The target is the plant 40S ribosomal protein S17-3, a component of the small ribosomal subunit, and the sequence used here may cover only part of it. The site combines a helical face of charged and aromatic residues, a neighbouring hydrophobic loop and helix, and an acidic tail.

Target sequence: MGRVRTKTVKKSSRQVIERYYSRMTLDFHTNKKVLEEVAIIPSKRLRNKIAGFSTHLMKRIQKGPVRGISLKLQEED

The binder is an antibody Fv, starting from: VH: QVQLKESGPDLVQPSQTLSLTCTVSGFSQTKAGVHWVRQPPGKGLEWVGTLKAYGSTVYNSALKSRLSISRDTSKNQVFLKLSSLETEDTAMYYCTRLYFDILTGERFDYWGQGTSVTVSS VL: DIQMTQTTSSLSASLGDRVTFSCRASQDIPRNVNWYQQKPDGTVKLLIFYASSLRSGVPSRFSGSGSGTDYSLTIANLEQEDFATYFCQQEWGIGWTFGSGTKLEIK

Folding the sequences together gives this model.
């Protein structure tokens, strides 16, 4: 039960980062707002968990490539 | 009630710039992005580029050097410009809505009817 | 980029038949595959998302399945309106690539 929930949060966070890396930051509250702008999210609890794990991944990416995440080329404009 | 409609010239000449307009209704383009997709005659669908809800763009790498996507949110319009046209740019051009559900992913959930563009001398 | 391969370009079937369309991804993807129907007049609509989820308003005779590299769309009890071209599409990687399509023709 916990593993299934944790796997879902990790998968969603990786998708968000791969799709919206240019909007994501190292700040949890900013990332929380970004999530609500870019995706449909069924609950605040899920949003907060994904924002938290996404912030964690952004910090790891700052230090170098993260296994399982392929970053998009920079967006235009 | 979500609708997208493409408009623009049906015949253009090589080396010119194609300008297409996607007019949207039933949703806010500041809350959902718009894709452009094309289909050459007798061939499959090819993603051209995306204008995301917050205004940034992502382009197909094969077209990137010739491609510009922009919008006018006050007119509910998204624009496609493809420069230095070649005959292989002849295709049906569609605009579609980007829908992203955090659990089930992204999809093209509403499509315009398409507009046919012929690039010929 | 992730490529989507639909090896079969056309299928023939009769009303009432059951048909299955196949799609193969160039790498494992975690069910991020959508299916679209293109009618002869060129109109396109989404049928299936996330490999097996039916879009609201799509008849239950449509179903999707698959995982990893292999994905399929099945239509049971074919009706006249189902004779169209079907495209799979990946949304896991950058590029939103489509398969080449499989045209369903009346026998």
């Amino acid at each position: 039960m916990g593993r299934v929930r944790t796997k879902t949060v990790k998968k969603s966070s990786r998708q968000v980062i791969e799709r919206y890396y240019s909007r994501m930051t190292l700040d949890f509250h900013t990332n929380k707002k970004v999530l609500e702008e870019v995706a449909i999210i069924p609950s605040k609890r899920l949003r907060n968990k994904i924002a938290g794990f996404s912030t964690h991944l952004m910090k790891r990416i700052q230090k170098g490539p993260v296994r399982g995440i392929s970053l998009k080329l920079q967006e235009e404009d | 009630q979500v609708q997208l409609k493409e408009s623009g010239p049906d015949l253009v000449q090589p080396s010119q710039t194609l300008s297409l307009t996607c007019t949207v209704s039933g949703f806010s383009q500041t809350k959902a992005g718009v894709h452009w997709v094309r289909q050459p005659p007798g061939k499959g669908l090819e993603w051209v580029g995306t204008l995301k809800a917050y205004g940034s763009t992502v382009y197909n790498s094969a077209l990137k050097s010739r491609l510009s996507i922009s919008r006018d949110t006050s007119k509910n319009q998204v624009f496609l410009k493809l420069s230095s046209l070649e005959t292989e740019d002849t295709a049906m051009y569609y605009c579609t809505r980007l829908y992203f559900d955090i659990l089930t992913g992204e999809r093209f959930d509403y499509w315009g009817q398409g507009t046919s563009v012929t690039v010929s001398s | 980029d992730i490529q989507m391969t639909q090896t079969t370009s056309s299928l023939s079937a009769s009303l009432g038949d059951r048909v299955t369309f196949s799609c193969r991804a160039s790498q494992d993807i975690p069910r991020n595959v959508n299916w679209y129907q293109q009618k002869p007049d060129g109109t396109v609509k989404l049928l299936i998302f996330y490999a097996s989820s039916l879009r609201s308003g799509v008849p239950s005779r449509f179903s999707g399945s698959g995982s990893g590299t292999d994905y399929s769309l099945t239509i049971a009890n074919l009706e006249q309106e189902d004779f169209a071209t079907y495209f799979c599409q990946q949304e896991w990687g950058i590029g939103w690539t489509f398969g080449s399509g499989t045209k369903l023709e009346i026998k």

Every structure and every gain, loss or tie described here is computed, not measured. Numbering is sequential along each chain. Binder residues carry a VH or VL label, and unlabelled residues belong to the target. Each variant is built on the running best and compared with it.

## VH Y54Q

VH Y54Q is classed as strongly affinity-reducing in the prediction. In the starting design, this CDR-H2 tyrosine rests against Y20, R23 and V38. Glutamine can form hydrogen bonds but has no broad ring to lay across those side chains, a plausible reason for the loss. The variant cannot be placed reliably on the target, so its own contacts are unknown.

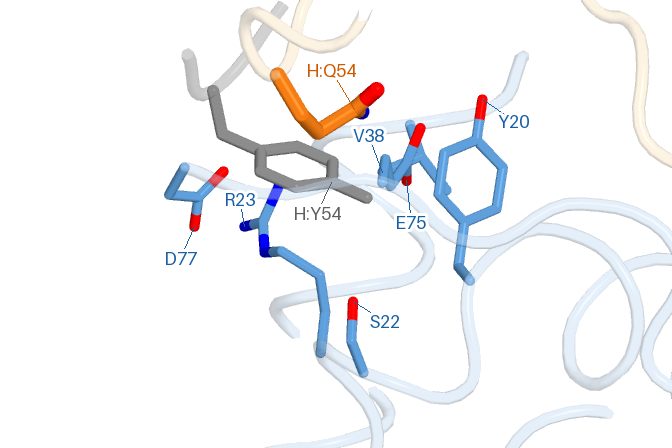
VH Y54Q near Y20, R23 and V38, with the old side chain in gray, the new one in orange and target residues in blue. Only one of the repeated predictions is pictured each time, with dashes for its possible hydrogen bonds; a bond that most other predictions lack is treated as absent in the text.

## VH F100M

The computed result for VH F100M is far weaker binding. The CDR-H3 phenylalanine sits among V16, R19, Y20, V38 and A39, spanning helix and loop, while its backbone hydrogen-bonds to that of I40. With methionine, no dependable complex emerges. Methionine is hydrophobic too, which suggests that the ring's flat, rigid shape matters.

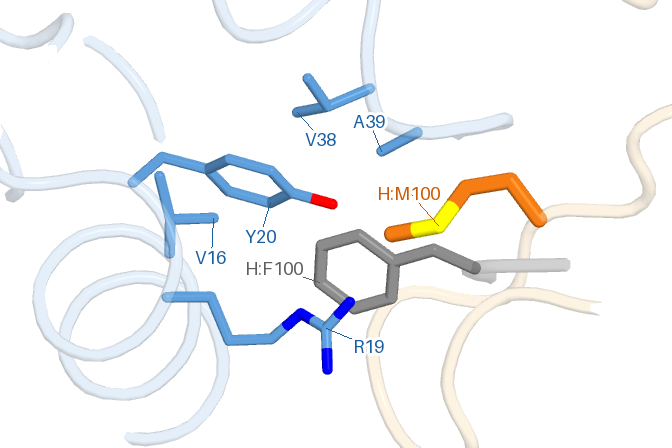
VH F100M among V16, R19, Y20, V38 and A39.

## VH V58D/F100R

Introduce VH V58D/F100R and you get a steep decline in predicted binding. VH V58, in CDR-H2, lies against E75, so aspartate would bring like charges together. Arginine at VH 100 would push a positive charge into a largely hydrophobic patch beside R19. Either could be costly, and the modelled arrangement is too uncertain to say more.

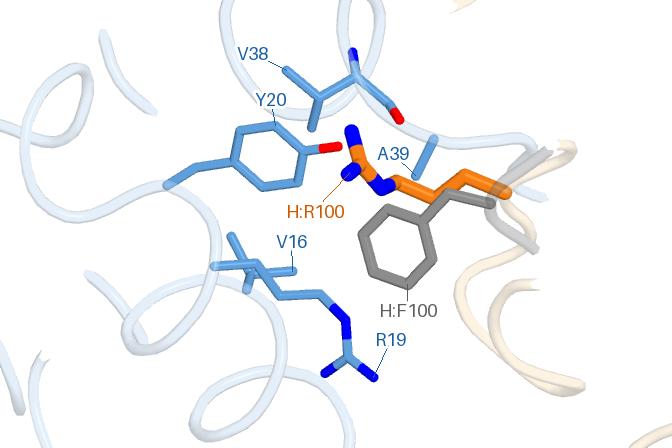
VH F100R laid onto the earlier design's pose, near V16, R19, Y20, V38 and A39.

## VH S56H/VL W92E

Carrying VH S56H/VL W92E, the binder is expected to attach about as firmly as before. The CDR-H2 histidine trades serine's hydrogen bond with E75 for contact with R23 and E76. In CDR-L3, glutamate gives up tryptophan's contact with Q15 and sits near the like-charged E18, but its backbone hydrogen-bonds to K72. These gains and losses may cancel, and the starting design remains the running best.

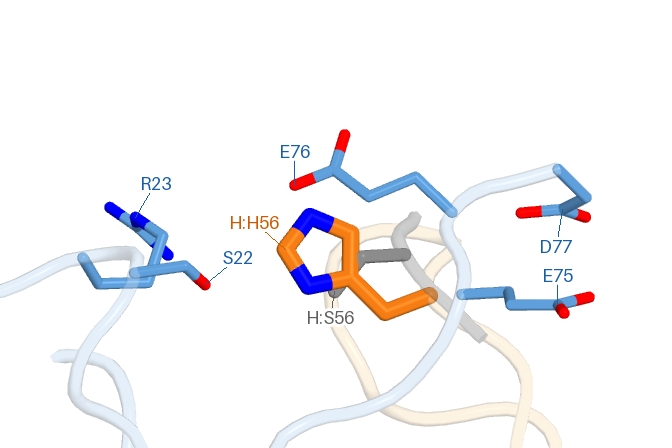
VH S56H near R23, E75 and E76.

## VL E91Q

With VL E91Q, affinity is predicted to fall sharply. This CDR-L3 glutamate holds R19 through a salt bridge and a backbone hydrogen bond. Glutamine is nearly the same size but neutral, and the variant has no trustworthy bound structure. The lost negative charge is the likeliest explanation.

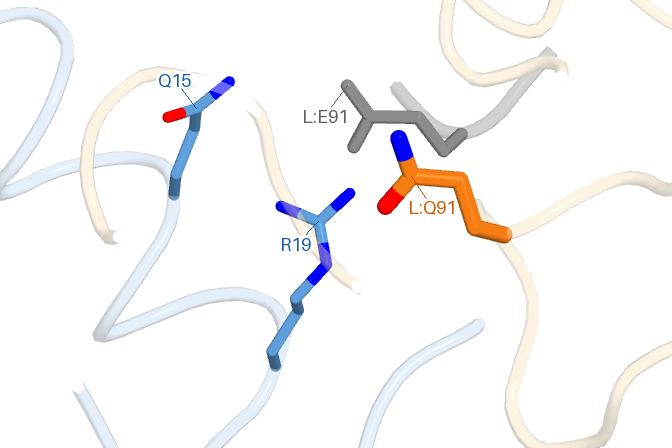
VL E91Q beside Q15 and R19.

## VH L103S/VL I94Y

The prediction classes VH L103S/VL I94Y as a large loss of affinity. VH L103, in CDR-H3, covers P42 and L46, while VL I94, in CDR-L3, touches K72. A small, polar serine could leave the hydrophobic patch exposed, and tyrosine may be awkward to accommodate. The binding geometry becomes unclear, and the two effects cannot be separated.

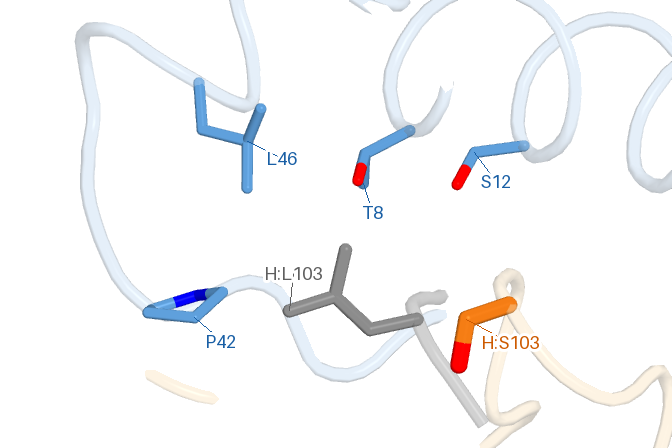
VH L103S near T8, S12, P42 and L46.

## VL E91D

For VL E91D, the calculation gives tighter binding, and this variant becomes the running best. Aspartate keeps the negative charge on a shorter side chain. The salt bridge to R19 disappears, but the backbone still hydrogen-bonds to R19 and now reaches Q15 too. Elsewhere, VH F100 loses contact with V38, and VH E106 loses its hydrogen bond to Y20.

Set beside the glutamine result, this suggests that an acid suits the neighbourhood of R19 even without a direct salt bridge. The shorter one may let the loop settle better against the helix.

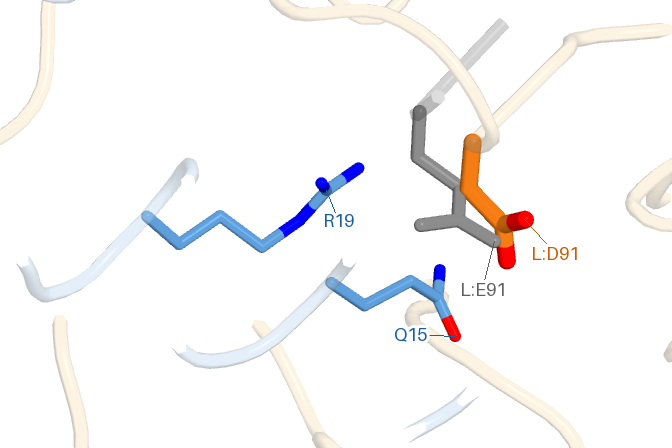
VL E91D beside Q15 and R19.

## VH Y54S/VL P30T

Make the edits VH Y54S/VL P30T and modelled binding drops a long way. In the running best, VH Y54 lies against Y20, R23 and E75 and hydrogen-bonds to E75. VL P30, in CDR-L1, touches K11 and bonds to it through its backbone. The variant yields no reliable structure. Losing the tyrosine ring again is a likely cause, though threonine may contribute.

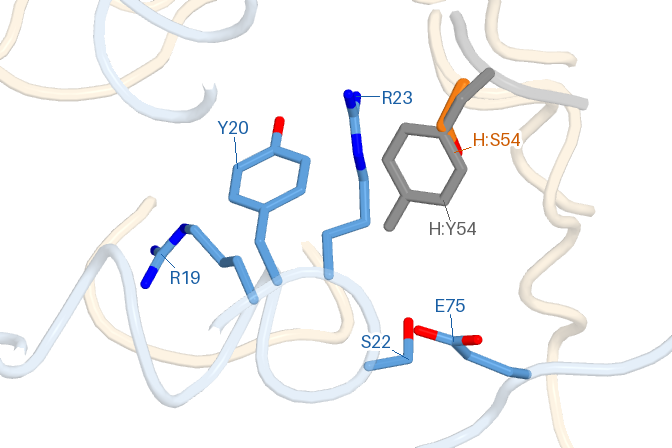
VH Y54S near Y20, R23 and E75.

## VH K52W/F100Q

With VH K52W/F100Q in place, the binder is predicted to hold on far less firmly. VH K52, in CDR-H2, links helix and tail through a hydrogen bond to the R19 backbone and a salt bridge with E75. Tryptophan cannot supply that charge, while glutamine would offer a polar amide to V16, Y20 and A39. Both look unfavourable, although where this variant would sit is unresolved.

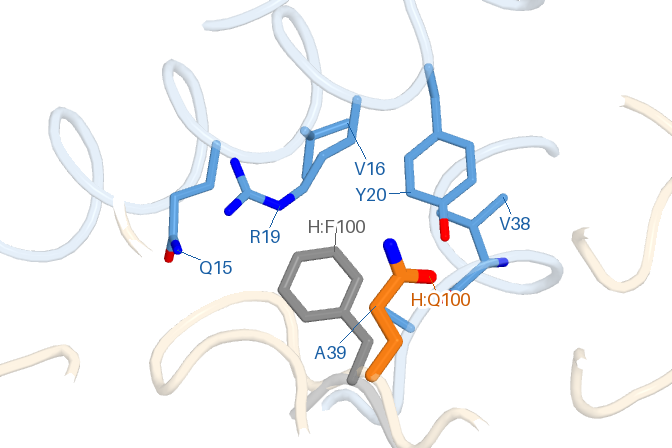
VH F100Q laid onto the earlier design's pose, near V16, R19, Y20 and A39.

## VH F100N/VL W92D

Given VH F100N/VL W92D, affinity is expected to decrease greatly. Both edits remove an aromatic side chain: VH F100 from V16, Y20 and A39, and VL W92 from K11 and Q15. No convincing complex results. Since an acid at VL 92 was tolerated in an earlier pair, suspicion falls more on the small, polar asparagine, but that was a different acid in a different background.

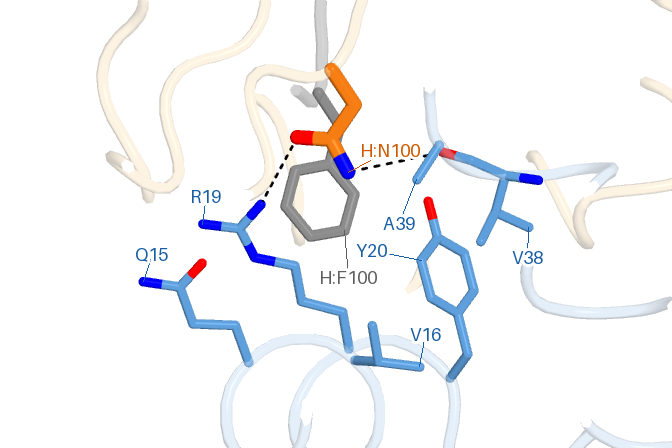
VH F100N near V16, R19, Y20 and A39.

## VH F100L

VH F100L falls in the strongly affinity-reducing class, by prediction. Leucine preserves the hydrophobic character facing V16, Y20 and A39, yet the binder's placement becomes uncertain. As with methionine, the edit stands alone, strengthening the inference that this patch needs the reach and flat face of a ring.

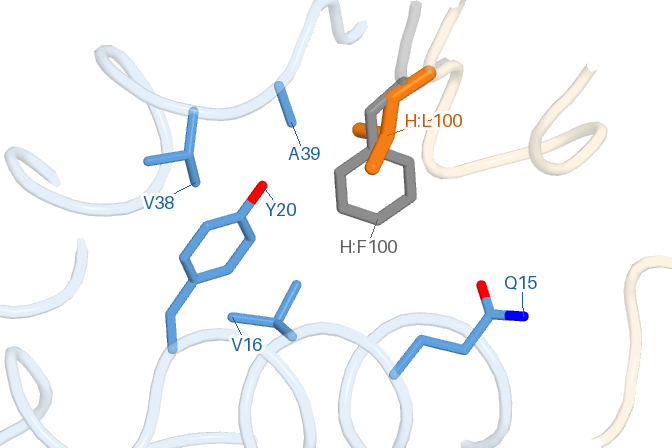
VH F100L near V16, Y20, V38 and A39.

## VL G93S/I94P

Computed binding for VL G93S/I94P is tighter, and both CDR-L3 edits join the running best. Glycine only grazes R19, and serine is similarly light on R14, E18 and R19. Proline keeps isoleucine's contacts with R19 and L73 and adds E18. Meanwhile VH F100 regains contact with R19, VL P30 stops resting against K11, and VL D91 loses its backbone bond to Q15.

Replacing glycine and introducing proline both restrict backbone motion, so the pair may hold the loop in a shape that suits the helix. Neither edit can be credited alone.

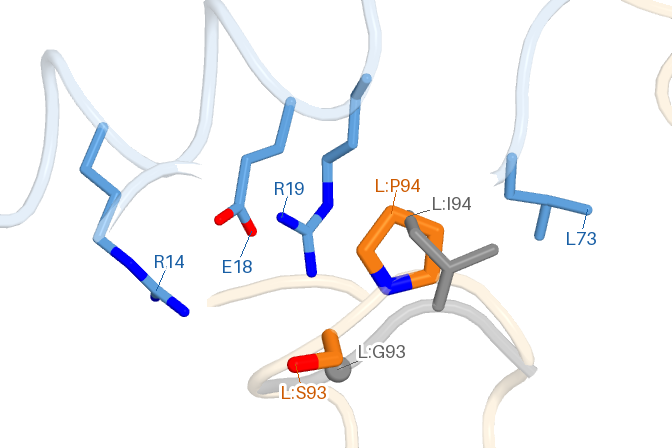
VL G93S/I94P near R14, E18, R19 and L73.

## VL D91G/S93T

Introduce VL D91G/S93T and the result is a large decline in expected binding. Little changes locally: glycine keeps the backbone hydrogen bond to R19, and threonine skims E18 and R19. Farther away, VL P30 and VL N32 lose their hydrogen bonds to K11. Removing the acid and loosening the backbone may shift the light chain, though the branched threonine could also be responsible.

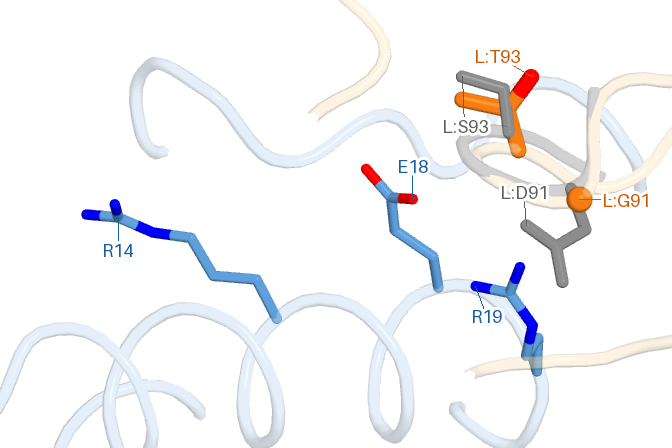
VL D91G/S93T near R14, E18 and R19.

## VH E106S

Carrying VH E106S, the binder is predicted to attach much less firmly. This CDR-H3 glutamate lies along R19 and forms a salt bridge with it. Serine has neither the length nor the charge to do so, and no well-defined binding mode remains. Here too, R19 appears to favour acidic neighbours.

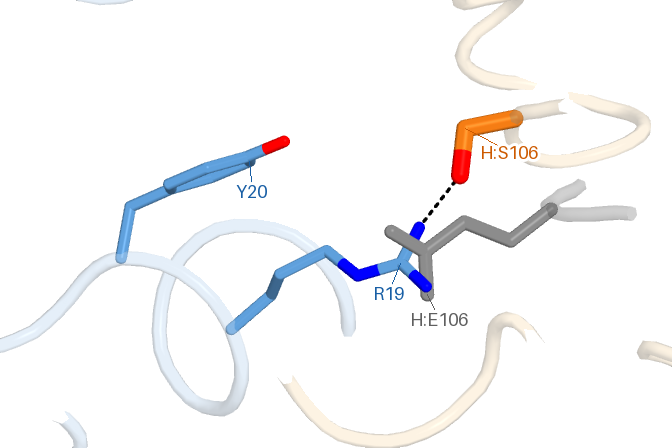
VH E106S beside R19 and Y20.

## VL Y50S/G95R

With VL Y50S/G95R, modelled affinity decreases. VL Y50, in CDR-L2, hydrogen-bonds to K11, and VL G95, in CDR-L3, just brushes L73. Neither replacement keeps a consistent contact with the target. Serine is probably too short to reach K11, and arginine adds bulk without finding a partner. New contacts from VH D101 to I40, VH I102 to V16 and VL P30 to K11 apparently do not compensate.

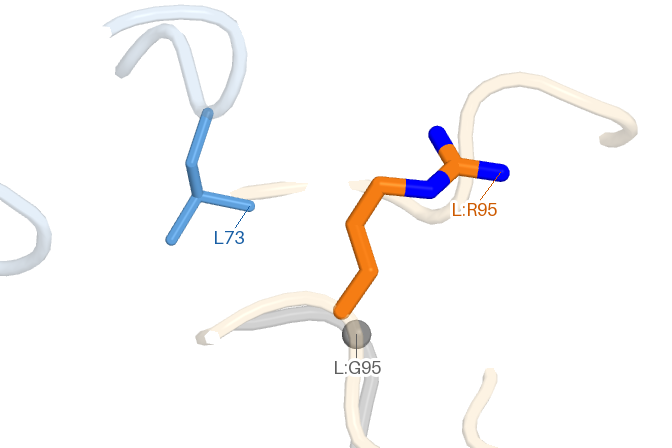
VL G95R near L73.

## VH Y99L/VL P30Y

VH Y99L/VL P30Y is classed as affinity-enhancing in the prediction, and it becomes the running best. In CDR-H3, leucine sits against I40 as tyrosine did. In CDR-L1, the new tyrosine makes only glancing contact with K11, and the hydrogen bonds to K11 from the VL 30 backbone and VL N32 are gone. Leucine is a reasonable match for the aliphatic I40, but the contacts do not explain the gain or show which edit supplies it.

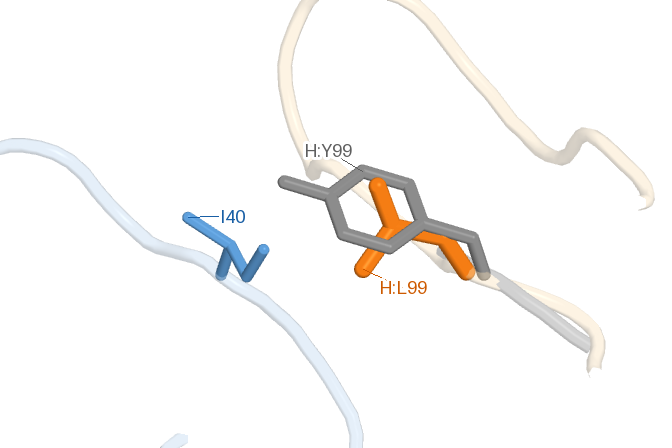
VH Y99L beside I40.

## VH K52W/VL W92Y

The calculation for VH K52W/VL W92Y gives much weaker binding. Tryptophan at VH 52 touches R19 and Y20 but loses lysine's salt bridge to E75 and its hydrogen bond to the R19 backbone. VH Y54 also lets go of E75, and VH S56 no longer lies against it. At VL 92, tyrosine merely grazes R19, whereas tryptophan covered K11, R14 and Q15 and bonded to R19 through its backbone. The grip on both tail and helix seems to suffer, despite a new salt bridge between VL D1 and K72.

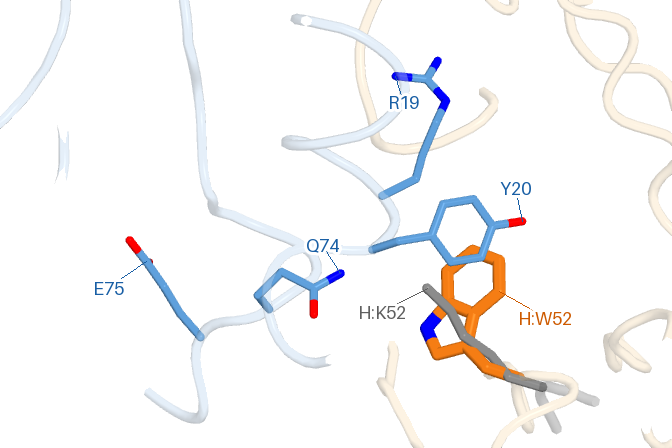
VH K52W near R19, Y20, Q74 and E75.

## The overall best

The best design carries VH Y99L and VL P30Y/E91D/G93S/I94P. Its predicted binding is far better than the starting design's, and its interface is modelled with confidence.

Final sequence: VH: QVQLKESGPDLVQPSQTLSLTCTVSGFSQTKAGVHWVRQPPGKGLEWVGTLKAYGSTVYNSALKSRLSISRDTSKNQVFLKLSSLETEDTAMYYCTRLLFDILTGERFDYWGQGTSVTVSS VL: DIQMTQTTSSLSASLGDRVTFSCRASQDIYRNVNWYQQKPDGTVKLLIFYASSLRSGVPSRFSGSGSGTDYSLTIANLEQEDFATYFCQQDWSPGWTFGSGTKLEIK

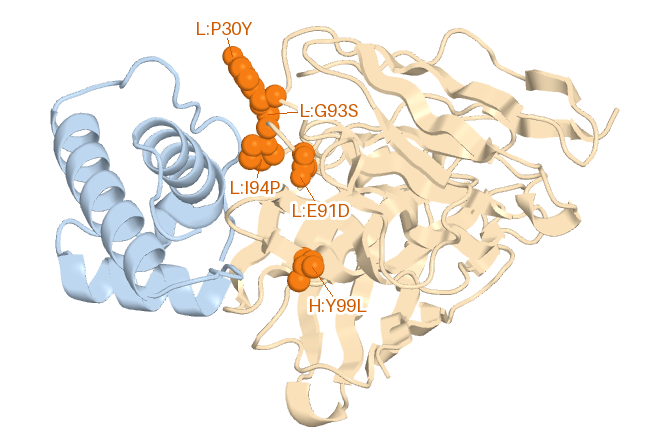
The whole final complex, with the target in pale blue, the binder in pale orange and side chains that differ from the start as orange spheres.

## What this target wants

The predictions favour a hydrophobic CDR-H3 built around phenylalanine at VH 100, facing V16, R19, Y20 and A39. The backbones of VH F100 and VH I102 pair with that of I40, while leucines at VH 99 and VH 103 cover I40, P42 and L46. The case for those leucines rests only on paired edits.

Around R19, the preference is for acids: glutamate at VH 106 for the salt bridge, and the shorter aspartate at VL 91. The favoured CDR-L3 continues with tryptophan at VL 92 along the helix, then serine and proline together at VL 93 and VL 94. Toward the acidic tail, tyrosine at VH 54 spans Y20, R23 and E75, and lysines at VH 52 and VH 64 meet E75 and E76, although VH 64 is never varied.

The predictions argue most clearly against replacing the ring at VH 100, even with leucine or methionine, swapping VH Y54 for a smaller polar residue, or neutralising either acid near R19. Paired edits also caution against tryptophan at VH 52 and serine at VH 103 or VL 50. Each improved variant loses a hydrogen bond or salt bridge somewhere, so shape and well-placed charge appear to matter more here than preserving every polar contact.